Scientist: The target is a DUF3783 domain-containing protein from Coriobacteriales: MPCAVLWGLPSDGEKGASVRAILHDMGVVTRTVTPEHLGDTAGACARLAGFRPAPMPYTGPSPECEEFVLLCGLSDAQVDEYLEKSREAGCVVPHKALLTKINRTWPLNLLMKAVVEEHERLN

The starting binder is a nanobody, numbered sequentially along its chain: QVQLQESGGGLVQPGGSLRLSCAASGSIFSILAMGWYRQAPGKQREQVATIISKTFPNYADSVKGRFTISRDNAKNTVYLQMNSLKPEDTAVYYCNAALGFTIRGGDQSWGQGTQVTVSS

Co-folded model of the target and the binder:
């Protein structure tokens, strides 16, 4: 089942609600990450089978990015649709990634750090 | 366009040690993580160890305490020190470089693989 893991996008905020409305209309389940779970693997945050939450809460530094979207199990067409609709609605989240066989084993906070690093190099 | 060159595989007895090397060349400034994956016959390729953002190691549970990943940033080379080797560590070991995770540009590069055989 496709899902999106969301950081820094509270459901009671305008942007967080807009992002969720787009994803929900597309049949994509949303999952909100809280700070104590930033040390869970990306796969655990997406609730992939065989991935379990970290045994201890995250106590490291706050992520550099304020907002993050991890797209999991979407088809290429669905990814394109999300990108287009978020642009049209004015709720683009600059730091975003696809869940892959490589990054699903990474702690989410470190995946975010790598995405921020990549984004800074491209801009 | 990152090329990866692996070395250091071979045949070793149980309890022995090997050190794998992987040198990266090409567009090395685009590399966000490097690591080692392995594939035994009839099984899926699995993560062994990764250095994320050049400094943060991440290990599979099955190798924690026995394997150590390190990176020489001057040589753009990652190493996997494998100690206390067991027959179940027998596999082809592949170096991987993760080049991006953006929705439009996620990419990776793989080495050709090096065989590690742990056998009496």

Colleague: Every structure and outcome we discuss is a computational prediction, not a measurement.

Scientist: What happens with L32M+F56M+I103F+R104S in the binder?

Colleague: L32 in CDR1 rests against target E118, and F56 in CDR2 against target L110 and K113. In CDR3, I103 fills a largely hydrophobic target pocket of L71, V79, L83, K96, A97 and L98, while R104 has no lasting contact. The mutant is computed to be strongly unfavorable. No reliable binding arrangement emerges, and no single change can be blamed.

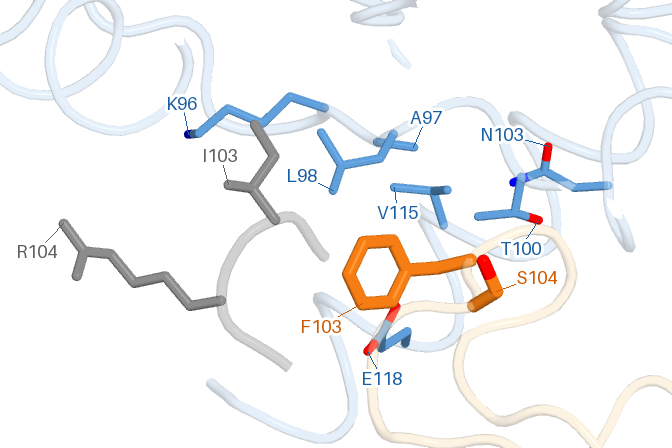
Binder changes I103F and R104S near target K96, A97 and L98, with old side chains gray, new ones orange and target residues blue. Only one of the repeated predictions is pictured each time, with dashes for its possible hydrogen bonds; the text goes by what most predictions agree on, which may be fewer bonds.

Scientist: And L32W on its own?

Colleague: This replaces the leucine lying against target E118. It is computed to be very unfavorable, leaving the binder's placement uncertain. The broad indole ring may not fit where leucine does.

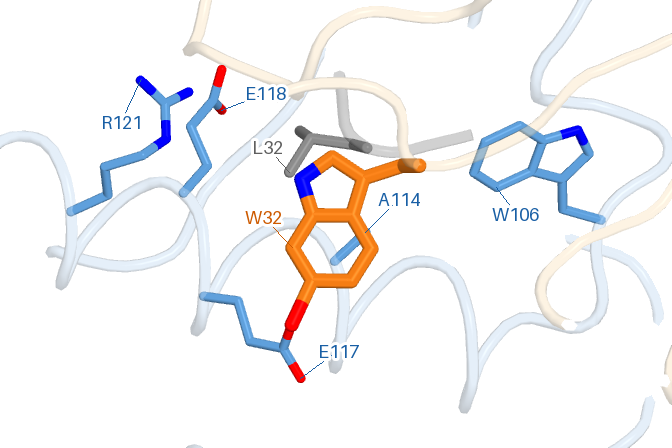
Binder L32W with target W106, A114 and E118.

Scientist: What about T102R in CDR3?

Colleague: Binder T102 lies against target E118 and hydrogen-bonds to it through the backbone. The change is computed to be strongly favorable, and this mutant becomes the parent. The binder repositions, with R102 against target V79 and L98 and forming a salt bridge to target D80. Binder F29 and I31 gain contacts with target R121, and binder L32 with target W106, while hydrogen bonds to target T105 disappear. Arginine probably suits a site offering both nonpolar surface and an acid, though the wider movement may contribute.

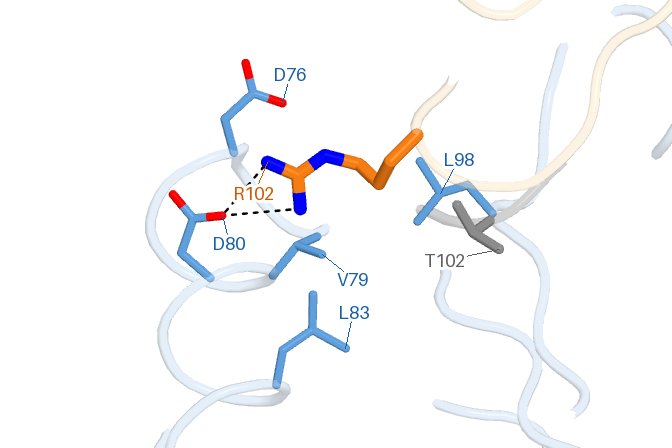
Binder T102R with target V79, D80 and L98.

Scientist: How does F29T+S53D+F56D+A98M fare?

Colleague: Binder F29 leans on target R121, with a backbone hydrogen bond to it, and S53 hydrogen-bonds to target E117. Binder F56 covers target L110 and K113, and A98 meets target W106. The combination is computed to be highly unfavorable and yields no dependable pose. Aspartate beside E117 could be repelled, and losing aromatic rings could cost packing, but these effects cannot be separated.

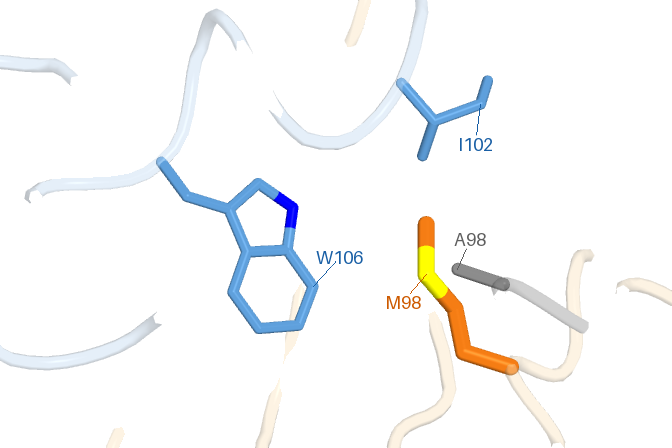
Binder A98M with target I102 and W106.

Scientist: Suppose we make G100S.

Colleague: Binder G100, in CDR3, only grazes target E118. Serine is computed to be unfavorable. It does hydrogen-bond to E118, but the binder moves, and its L32 leaves target W106, A114 and V115. Binder Q47 and T50 regain contacts with target T105 and W106, respectively. In this parent, the lost hydrophobic packing may outweigh those gains.

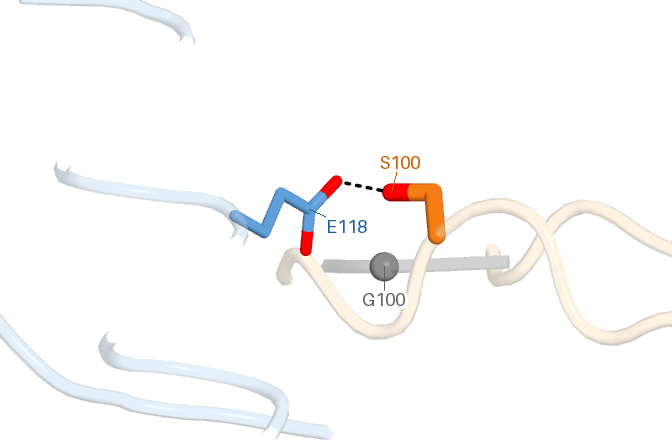
Binder G100S with target E118.

Scientist: What does A33M do?

Colleague: Binder A33, in CDR1, sets its methyl group against target W106. Methionine is computed to be markedly unfavorable, with no well-defined complex. There is probably too little room beside the tryptophan for a long side chain.

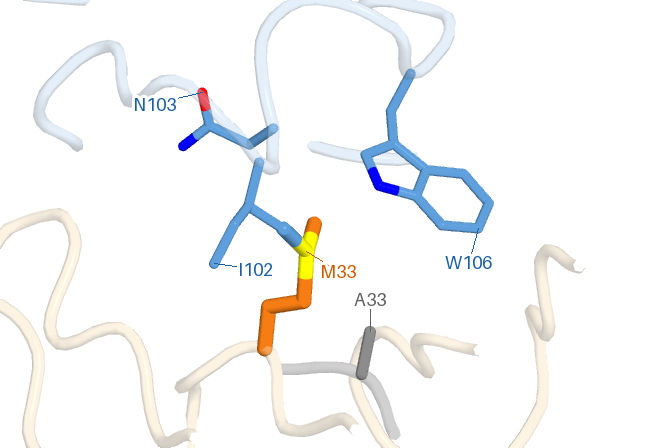
Binder A33M with target I102, N103 and W106.

Scientist: How about G100P?

Colleague: Again we start from the glycine that skims target E118. This mutant is computed to be very unfavorable, and its docking is unresolved. Proline restricts the backbone and removes its amide hydrogen, which could distort CDR3 here.

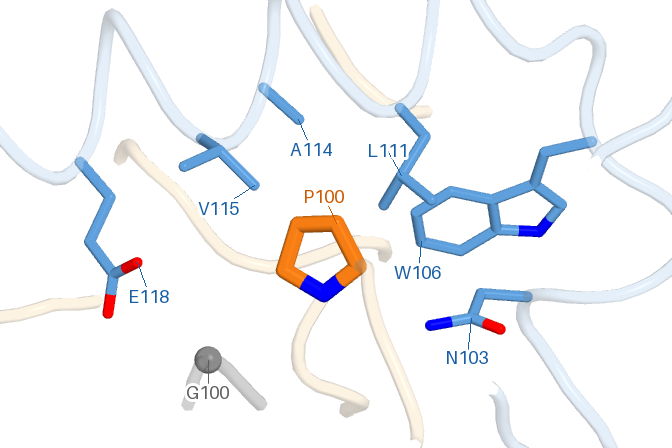
Binder G100P with target W106, V115 and E118.

Scientist: And S53T in CDR2?

Colleague: The binder's serine hydrogen-bonds to target E117. Although threonine keeps a hydroxyl, it is computed to be strongly unfavorable, with no trustworthy placement. The contacts don't explain so large an effect from an added methyl group.

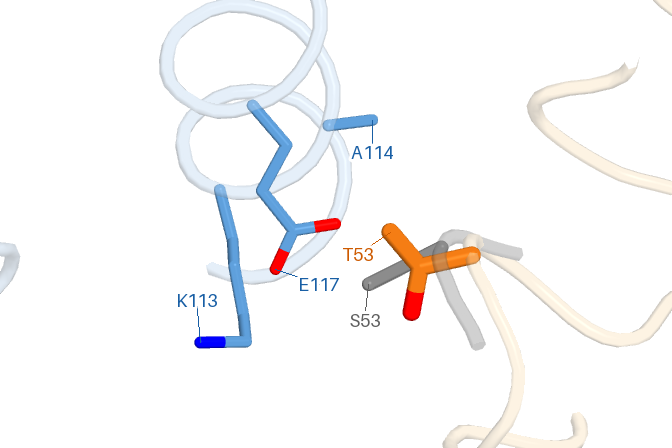
Binder S53T with target K113, A114 and E117.

Scientist: What comes of F101E?

Colleague: In the current parent, binder F101 of CDR3 occupies the target pocket of L71, V79, L83, K96, A97 and L98. Glutamate is computed to be highly unfavorable, and no clear complex forms. Burying a charge among mostly nonpolar side chains is probably costly, even with a lysine nearby.

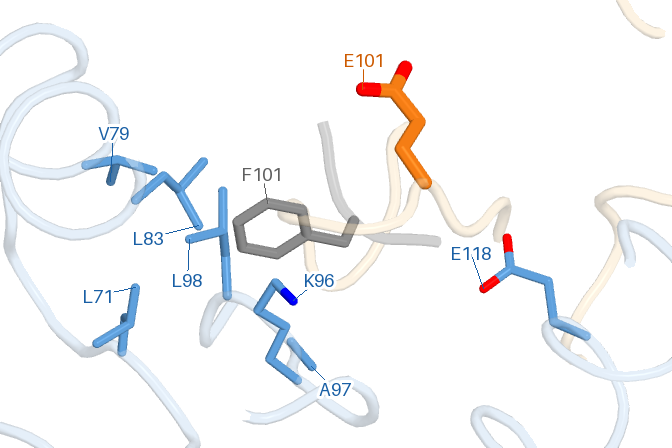
Binder F101E with target L71, V79, L83 and L98.

Scientist: Back in CDR1, what about L32Q?

Colleague: Binder L32 now nestles among target W106, A114, V115 and E118. The change is computed to be very unfavorable, leaving the pose in doubt. Glutamine is of similar size, so its polar amide may be the problem on this largely hydrophobic patch.

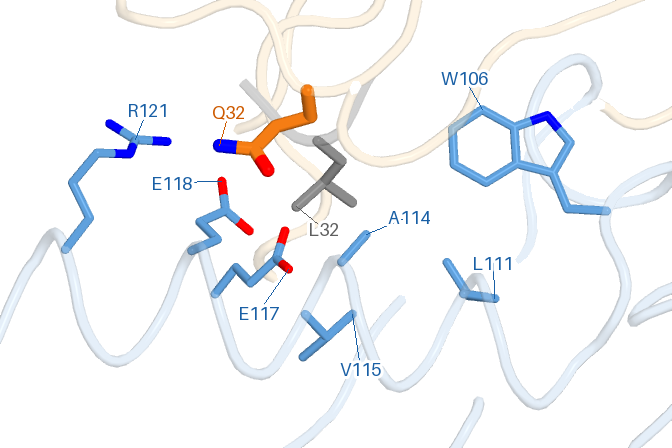
Binder L32Q with target W106, A114, V115 and E118.

Scientist: And next door, A33I?

Colleague: That replaces the alanine against target W106. Isoleucine is computed to be strongly unfavorable and gives no credible arrangement. Together with methionine, it suggests that a small side chain matters more here than extra hydrophobic surface.

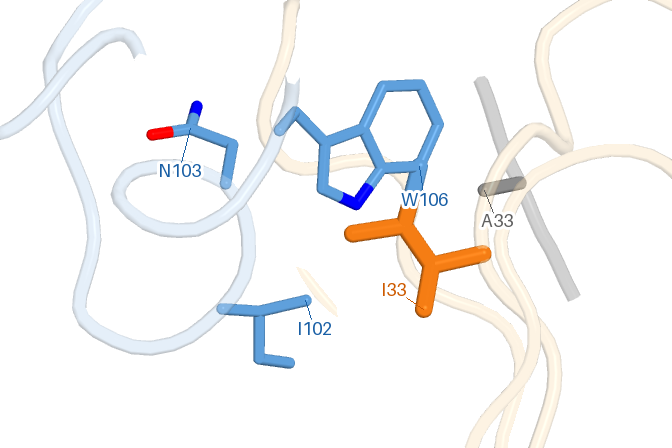
Binder A33I with target I102, N103 and W106.

Scientist: What is the result for S30E+S53T+N96Y+R102Y?

Colleague: Binder S30 brushes target E118 and R121, S53 hydrogen-bonds to target E117, and N96 just reaches target I102. Binder R102 lies on target V79 and L98 and pairs with D80. The set is computed to be about neutral, so the parent stays.

In the altered pose, binder E30 only skims target R121, T53 rests on target K113, A114 and E117, and Y96 on target I102. Binder Y102 contacts target E118, including through a backbone hydrogen bond. Binder N58 bonds to the backbone of target T105, while CDR1 loses its hydrogen bonds to target R121. Gains and losses may cancel, and S53T is evidently tolerated in this company.

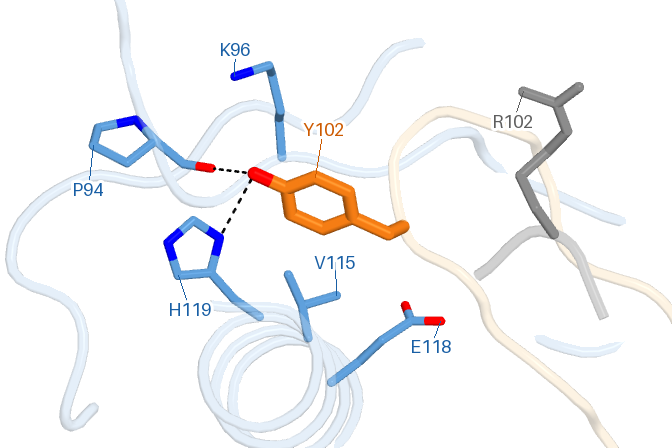
Binder R102Y with target K96, V115, E118 and H119.

Scientist: How does L32F compare with the parent?

Colleague: It replaces the leucine among target W106, A114, V115 and E118. Phenylalanine is computed to be highly unfavorable, with no settled binding mode. Since tryptophan and glutamine also fare badly, the site seems to need leucine's shape as well as its nonpolar character.

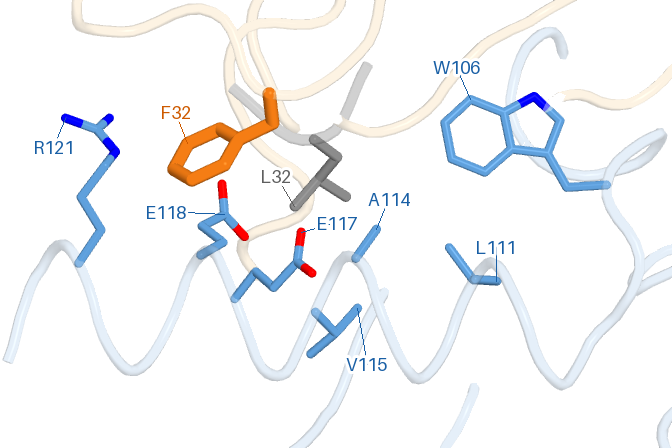
Binder L32F with target W106, A114, V115 and E118.

Scientist: What about S30A?

Colleague: Binder S30, in CDR1, has only marginal contact with target E118 and R121. Alanine is computed to be very unfavorable, and the binder cannot be placed reliably. Such faint contacts don't account for that, especially as the neutral combination also replaces this serine.

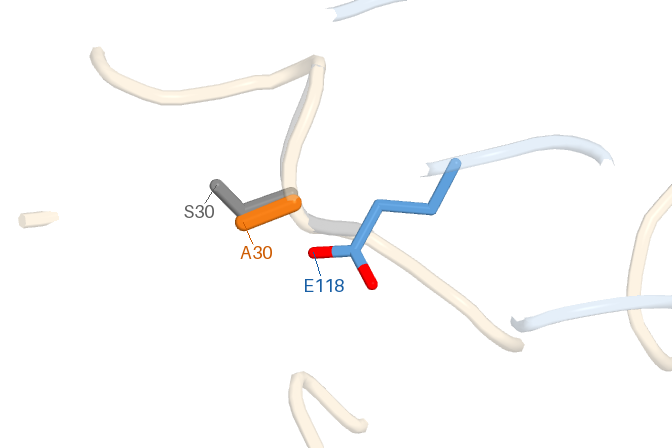
Binder S30A with target E118.

Scientist: And S53L?

Colleague: This removes the hydroxyl that bonds to target E117. The mutant is computed to be favorable and becomes the parent. Binder L53 lies against target K113 and A114, and the pose adjusts. Binder Y37 and N58 hydrogen-bond to the backbone of target I102 and T105, respectively, while CDR1 gives up some contact with target R121 and W106. Leucine probably suits the alanine and the lysine's hydrocarbon stem, and the serine's hydrogen bond appears dispensable.

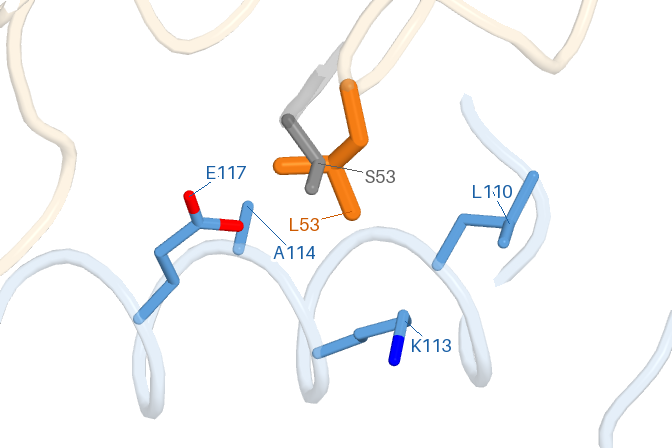
Binder S53L with target K113, A114 and E117.

Scientist: From that parent, what does I103V do?

Colleague: Binder I103 sits in the pocket against target L71, K96, A97 and L98. The change is computed to be essentially neutral and is not kept. Valine contacts target L83, K96, A97 and L98 and makes a backbone-to-backbone hydrogen bond with K96. Binder F101 makes another with target L98, and binder R102 bonds to target H119. These bring no net gain, and either branched side chain seems adequate for the pocket.

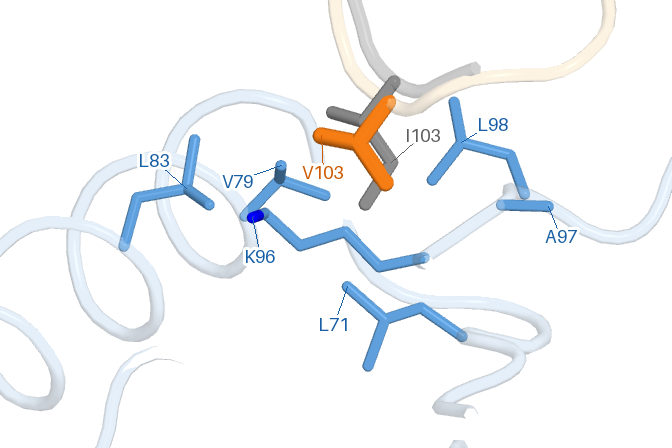
Binder I103V with target L71, L83, K96 and L98.

Scientist: And F56Y?

Colleague: Binder F56 rests on target L110. Tyrosine is computed to be neither favorable nor unfavorable, so the parent is unchanged. The ring still meets L110, and binder Q47 gains a hydrogen bond to target T105. The ring probably does the work, with the hydroxyl adding little.

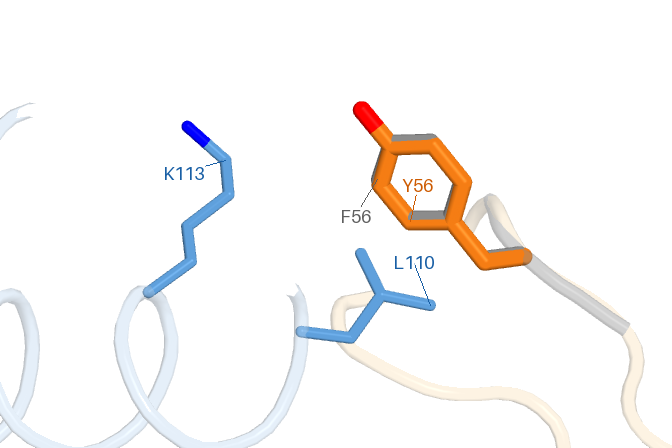
Binder F56Y with target L110 and K113.

Scientist: What about G100S+F101L+I103V+G106P, all in CDR3?

Colleague: Binder G100 and G106 hardly reach target E118. Binder F101 now lies on target I102, N103, W106 and L111, its backbone bonded to E118, and binder I103 is in the pocket by target L71. Together the changes are computed to be favorable, and all are carried forward.

Binder S100 hydrogen-bonds to target E118, while L101 keeps its backbone bond and covers target W106, L111, A114 and V115. Binder V103 contacts target L71, V79, L83, K96 and A97, and P106 settles on target L98 and T100. Binder R104 gains contact with target L83, while R102 loses its backbone bond to target E118 and its packing on H119. The loop may fit better as a whole, perhaps steadied by proline. No one change earns the credit: alone, G100S is unfavorable in an earlier parent and I103V is neutral.

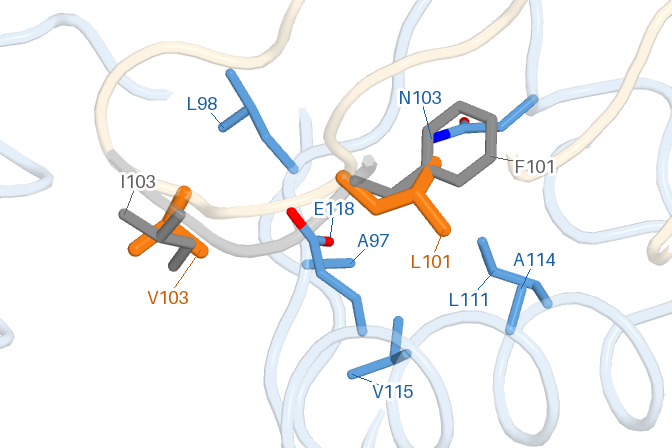
Binder F101L and I103V with target L98, L111, A114 and V115.

Scientist: Which design is best overall?

Colleague: That one, carrying S53L+G100S+F101L+T102R+I103V+G106P. It is computed to be far more favorable than the start, with a confidently predicted interface. Its sequence is: QVQLQESGGGLVQPGGSLRLSCAASGSIFSILAMGWYRQAPGKQREQVATIILKTFPNYADSVKGRFTISRDNAKNTVYLQMNSLKPEDTAVYYCNAALSLRVRGPDQSWGQGTQVTVSS

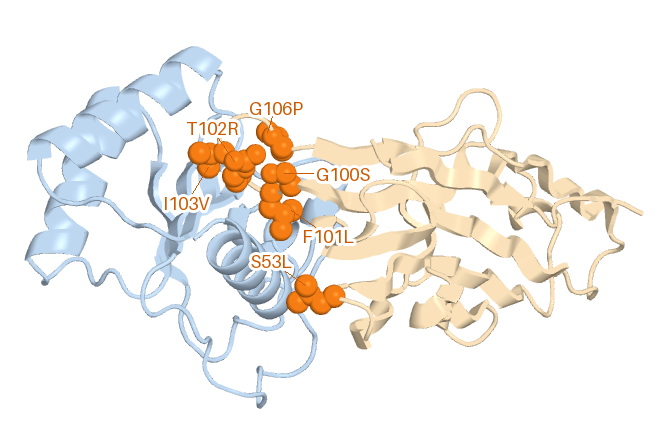
The whole final complex, with the target pale blue, the binder pale orange and side chains that differ from the start as orange spheres.

Scientist: So what does this target want from a binder?

Colleague: The predictions favor nonpolar side chains of well-matched size on two target surfaces. Around target W106, L110, L111, A114 and V115, they favor leucine or phenylalanine at binder 101, alanine at 33, leucine at 53 and an aromatic ring at 56. In the pocket around target L71, V79 and L83, they favor valine or isoleucine at binder 103, with proline at binder 106 covering nearby target L98 in the best design.

Polar partners complete the modelled interface. Target E118 bonds to binder S100 and the backbone of L101, and target R121 to the CDR1 backbone. Binder Y37 and N58 bond to the target backbone at I102 and T105. Arginine at binder 102 gives the largest predicted gain from a single change, but in the best design it lies on target E118 and L122, and binder R104 supplies the salt bridge to target D80.

The predictions argue against aromatic or polar replacements for binder L32, bulk at 33, alanine at 30, proline at 100 and an acid at 101. They favor judging serine at 100 and threonine at 53 together with the surrounding changes, because an extra hydrogen bond or a conservative swap does not by itself ensure better predicted binding.